# Residue replacements in a minibinder against FMN reductase (NADPH)

Target, FMN reductase (NADPH): MLVVSLSGSPSPKSRSGVVLAHAGRWLQSHGVSVTTLRIRDFNAEDLLFAKFDSPQVLEFVEAVRQADGLLIGTPVYKASFSGALKTLLDLLPERALHGKVVLPLATGGSIAHMLAVDYALKPVLSALKSQEVLHGIFAIDTQITYGDTEEGGTLDEVLTERLNEGLEHFYLSLQHRLQARHKAAGGHLQLAL

Starting binder: SDEDEEILREFLRNLRIYIRINIALIISAYLSGEGPSPEEGGRRLREDVRYRINEFLDYMERR

Folding the sequences together gives this model.
Amino acid sequence: MLVVSLSGSPSPKSRSGVVLAHAGRWLQSHGVSVTTLRIRDFNAEDLLFAKFDSPQVLEFVEAVRQADGLLIGTPVYKASFSGALKTLLDLLPERALHGKVVLPLATGGSIAHMLAVDYALKPVLSALKSQEVLHGIFAIDTQITYGDTEEGGTLDEVLTERLNEGLEHFYLSLQHRLQARHKAAGGHLQLAL
Amino acid sequence: SDEDEEILREFLRNLRIYIRINIALIISAYLSGEGPSPEEGGRRLREDVRYRINEFLDYMERR
């Protein structure tokens, strides 16, 4: 199983990045290959001016094509996901998310915005033909402590438990899609509904 | 408290938007042949909304 971890933060060190780093370690400990991509590492002019033939964009498109699922992390900006994330998503081909499981991860200062990224992102993911967008995980900024790097950051116990529960559901959904592909190929599969 | 009331009001406003967006997506996906029936979509949305409300209430009780 292959998962793309996509950081939508423009910041070099972000709370959403700490959450994504935890999720990545969790998936790797369960035998999932994780490809990490950060919006910040892309050439900004390529994204802003929609350079579809950018080598970085082409690598992103191919990584998504190969993936079984995506983690999409973003800060809450203006009751939505980041504009930087949108510039990269705009460069995906039609139907790029068909057959893939998506788990949104958002960070913000107020629980009042718990749903904001979910309802803002879902129409975009629907346009890309995602059929399975899971319950987004919302983390309040005070639940997250930076380390020297995002990998060295920590999450409080409440957030860790919620995130791990969401990752278990994500992992199960990935397994169900793999089993369904084996059934279509004539293998022996047992679908859990 | 006044802070808690403001947080609740904004959450309910966002919840209303969330529900309307999801209903529109369910209908659109069904009409295009790319989604579950409106009945199944509605069931999933009801479960999701209940989960989200409980998550919000749990946070507010810990404050």

All structures and outcomes described here are computer predictions, and none has been measured.

## 1. E10F and E55L

Relative to the starting design, the first reference, this candidate is predicted to diminish binding sharply. Originally, E10 in the binder's first helix rests against target A112, while E55 in the second lies against target M114 and forms a salt bridge with R162. The candidate cannot be placed reliably on the target. Leucine cannot keep the salt bridge, and phenylalanine may crowd A112, but their effects cannot be separated.

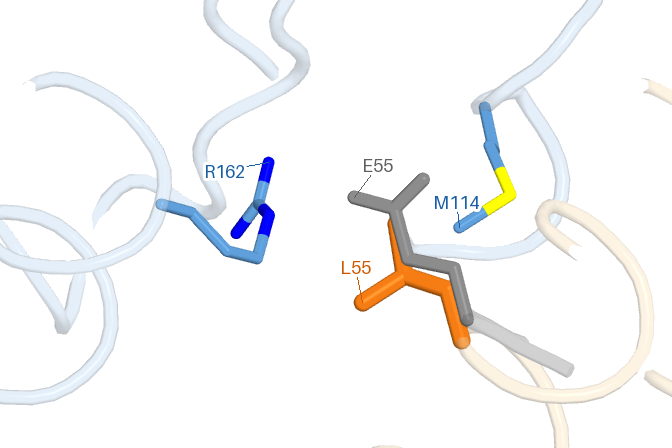
E55L beside target M114 and R162, with the old side chain in gray, the new one in orange and target residues in blue. Throughout, dashed lines are the polar contacts of just the one model drawn; some don't hold up in repeat predictions, and the text doesn't count them.

## 2. E10G and I21V

The predicted effect of these first-helix replacements is positive. Glycine gives up most of the contact with target A112, while valine, though smaller than isoleucine, still sits against target Y119 and P123. Trimming either side chain may ease the fit, although the contacts do not explain the gain. This candidate becomes the reference.

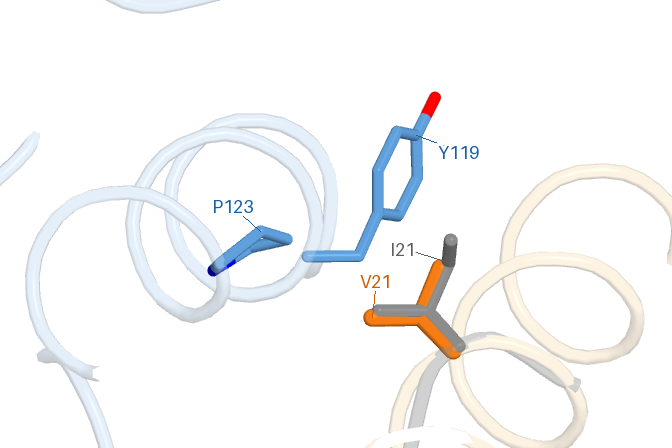
I21V with target Y119 and P123.

## 3. E34M and D58Q

This pair is expected to hurt. In the binder's loop, E34 grazes target R95 and K129, whereas methionine settles against Q131. In the second helix, the salt bridge from D58 to target R162 becomes a neutral hydrogen bond. Both replacements remove a negative charge near basic target residues, plausibly weakening the attraction.

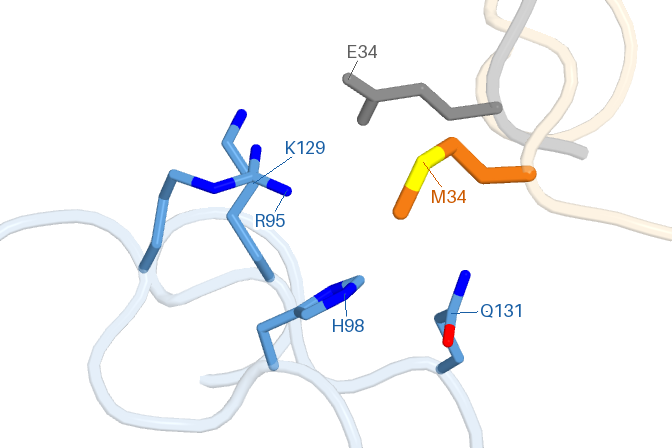
E34M with target R95, H98, K129 and Q131.

## 4. G41Y and F56L

A predicted loss follows from these second-helix replacements. G41 has no lasting target contact, and tyrosine only brushes K122. F56 covers target I111 and M114, but leucine keeps only I111, suggesting that the ring fills this hydrophobic patch better. Elsewhere, binder R44 gains a hydrogen bond to the target Q131 backbone, and binder R52 lies against M114 and G136. However, binder I7 loses A112, and binder Y59 loses both R162 and a hydrogen bond to the F138 backbone.

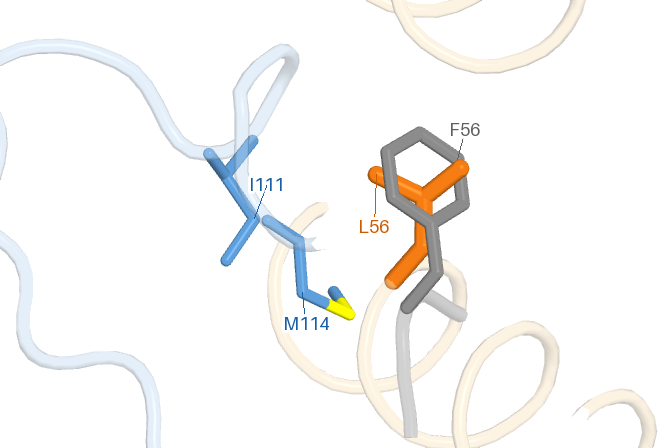
F56L with target I111 and M114.

## 5. I7L and Y59R

Together, these replacements are predicted to be very harmful. In the reference, first-helix I7 meets target I111 and A112. Second-helix Y59 nestles among target I111, M114, I140, Q143 and R162 and hydrogen-bonds to the F138 backbone. The candidate has no dependable binding mode. Arginine would put a positive charge into a largely hydrophobic site beside R162, a likelier problem than the conservative I7L, though neither is tested alone.

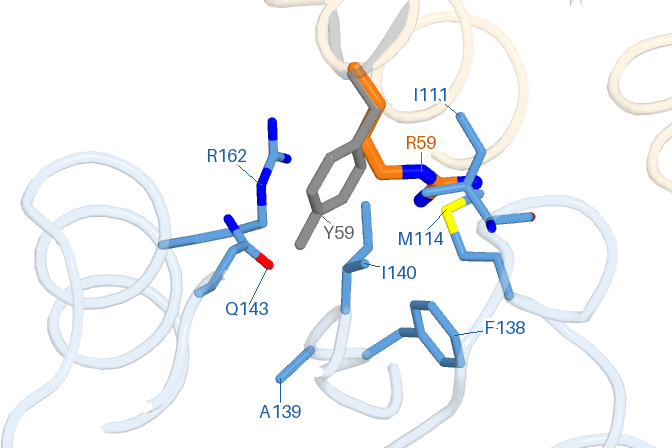
Y59R, laid onto the reference pose, with target I111, M114, F138, A139, I140, Q143 and R162.

## 6. L25N and R52F

The predicted effect is strongly negative. First-helix L25 normally leans on target K122. Second-helix R52 contacts target L115 and H135, forms a salt bridge with D118 and hydrogen-bonds to the G136 backbone. The candidate's position on the target is uncertain. Phenylalanine can supply neither polar interaction, and asparagine offers less nonpolar surface to the lysine chain, so both may contribute.

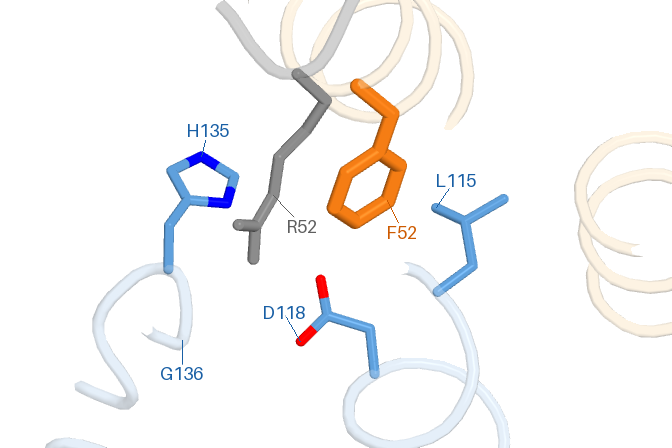
R52F with target L115, D118, H135 and G136.

## 7. N14H and A29R

This first-helix pair is predicted to boost binding. N14 lies against target Y119 and hydrogen-bonds to it and to the A112 backbone. Histidine keeps both interactions with Y119 and trades the backbone bond for one to target H113, which its ring may be well shaped to reach. A29 makes no persistent contact, and arginine only skims target S126 and S130, so position 14 seems the likelier source of the gain. The reference now carries E10G, N14H, I21V and A29R.

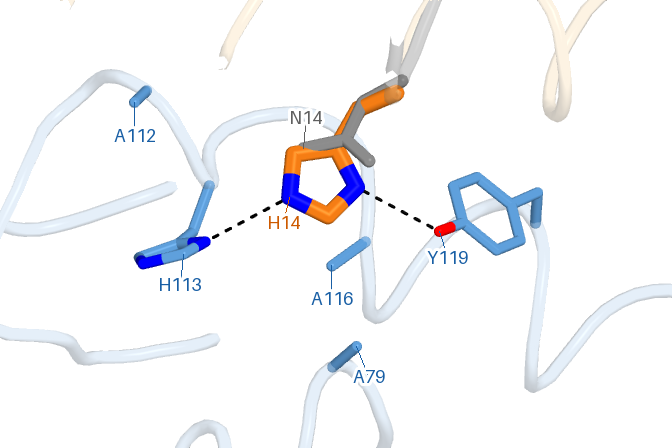
N14H with target A79, A112, H113, A116 and Y119.

## 8. L25I and E34N

The candidate is predicted to diminish binding. Isoleucine preserves the first-helix contact with target K122, while asparagine in the loop loses the faint contacts of E34 with target R95 and K129. Binder R29 newly lies against target Q131 and hydrogen-bonds to its backbone. As in candidate 3, losing the charge at position 34 may matter, though isoleucine's branching could also suit the helix less well.

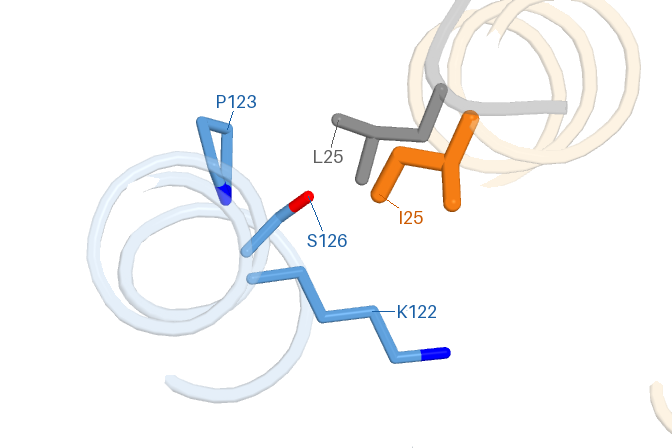
L25I with target K122, P123 and S126.

## 9. Y18F and E55Q

These conservative replacements bring a predicted loss. Phenylalanine retains the first-helix contacts of Y18 with target L115, D118 and Y119. Glutamine lies against target M114 and R162 but lacks the salt bridge of E55, and binder R52 now sits near the similarly charged target K122. Poorer electrostatics is a reasonable explanation, although the missing tyrosine hydroxyl may contribute.

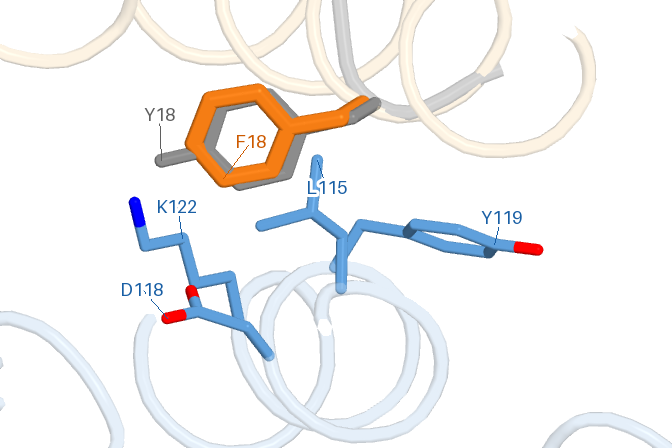
Y18F with target L115, D118, Y119 and K122.

## 10. F11I and E55Q

This combination is expected to hurt considerably. Isoleucine in the first helix still meets target M114 and L115, as F11 does, and glutamine again forfeits the salt bridge to target R162. Binder I7 also loses A112, and binder Y59 loses R162. Since candidate 9 shares E55Q and suffers less, F11I appears costlier than Y18F, perhaps because isoleucine fills the hydrophobic site less completely than a ring.

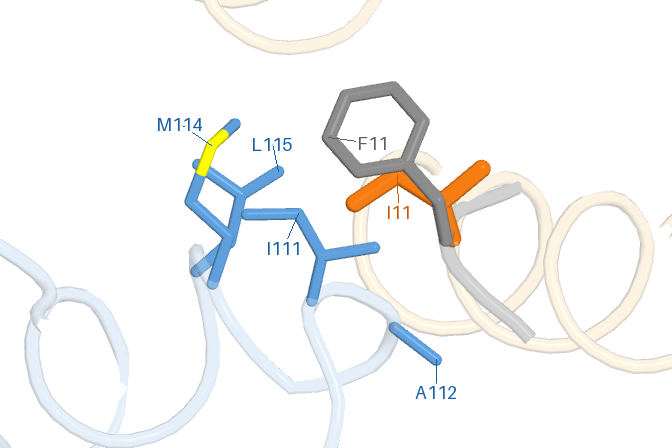
F11I with target I111, A112, M114 and L115.

## 11. L15A and E55M

Here the predicted effect is negative. First-helix L15 sits against target L115, which alanine scarcely reaches. Methionine loses the E55 salt bridge and only grazes target M114 and R162. Binder Y18 gains a hydrogen bond to K122, but binder H14 now touches H113 without hydrogen-bonding, and binder Y59 loses R162. Looser packing and the missing charge could both be responsible.

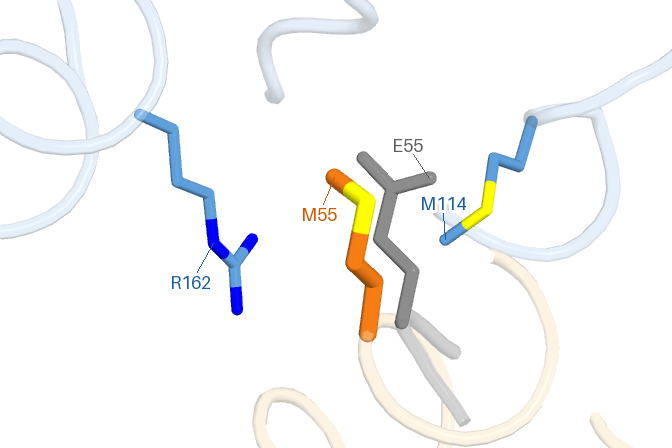
E55M with target M114 and R162.

## 12. L15K and R52T

The pair gives a large predicted loss, and no credible complex emerges. Lysine puts a charge where binder L15 meets the hydrophobic target L115. Threonine is uncharged and probably too short to reproduce the bonds from R52 to target D118 and G136. Together with candidate 6, this suggests that the arginine matters, though each has a confounding second replacement.

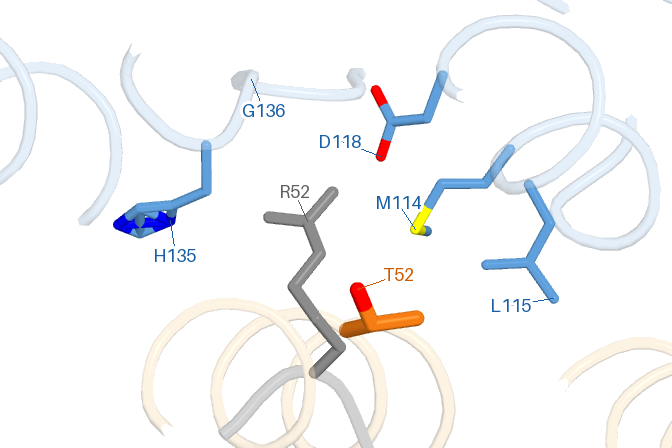
R52T with target M114, L115, D118, H135 and G136.

## 13. F11N and H14Y

These first-helix replacements are predicted to diminish binding severely, leaving the binder without a well-defined placement. Asparagine removes the ring that covers target M114 and L115, consistent with the need for bulk inferred from candidate 10. Tyrosine may also be too long to reproduce the hydrogen bonds from H14 to target H113 and Y119.

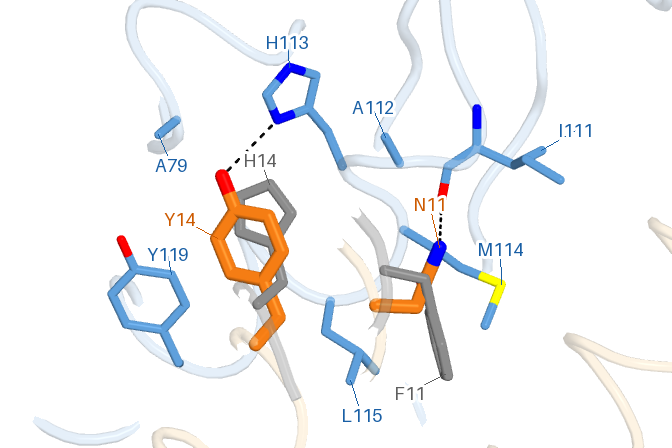
H14Y and F11N with target A79, I111, A112, H113, M114, L115 and Y119.

## 14. H14N and E61R

This candidate is predicted to be harmful. Restoring asparagine keeps the interactions with target Y119 and exchanges the H113 hydrogen bond for the original one to the A112 backbone. Binder Y59 also loses R162. Second-helix position 61 has no sustained target contact with either side chain, so the result supports histidine at position 14, though the charge reversal could act at a distance.

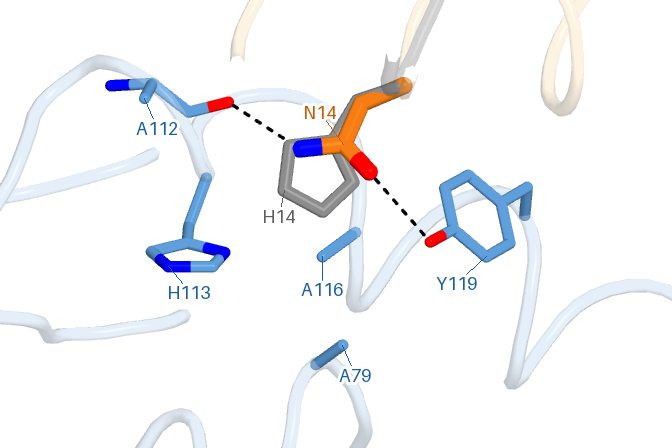
H14N with target A79, A112, H113, A116 and Y119.

## 15. D48G and E55N

A steep predicted loss accompanies these second-helix replacements. D48 rests against target H135 and hydrogen-bonds to it, whereas glycine retains only a trace of contact and may loosen the helix. Asparagine lies against target M114 and R162 without the salt bridge. Every neutral residue tried at position 55 accompanies a predicted loss, though always alongside another replacement.

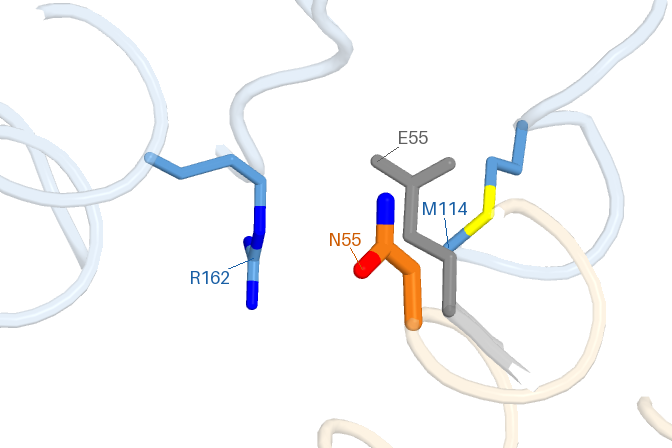
E55N with target M114 and R162.

## Final design and the target's preferences

Candidate 7, carrying E10G, N14H, I21V and A29R, is the best design, with a confidently modelled interface and a large predicted gain over the start.

Final binder: SDEDEEILRGFLRHLRIYIRVNIALIISRYLSGEGPSPEEGGRRLREDVRYRINEFLDYMERR

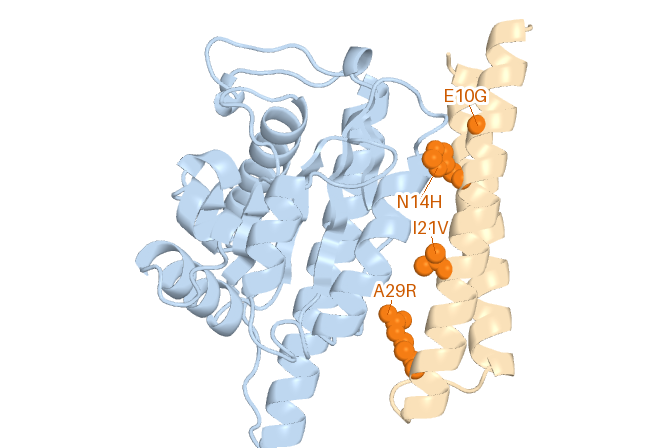
The final complex, with the target in pale blue, the binder in pale orange and side chains that differ from the start as orange spheres.

The predictions favor substantial nonpolar side chains over target I111, M114, L115 and I140: aromatic rings at binder positions 11, 56 and 59, and leucine at 15. Around target Y119, they favor binder Y18, a compact V21 and H14, which also hydrogen-bonds to target H113. Position 10 tolerates glycine.

The favored polar contacts pair binder R52 with target D118 and the G136 backbone, binder D48 with target H135, and binder E55 with target R162. Acidic residues at binder positions 34 and 58 may also help. Because replacements come in pairs, these individual preferences remain inferences. Overall, the predictions argue against shrinking the hydrophobic anchors at 11, 15 and 56, placing charges at 15 or 59, or neutralizing the binder's salt bridges.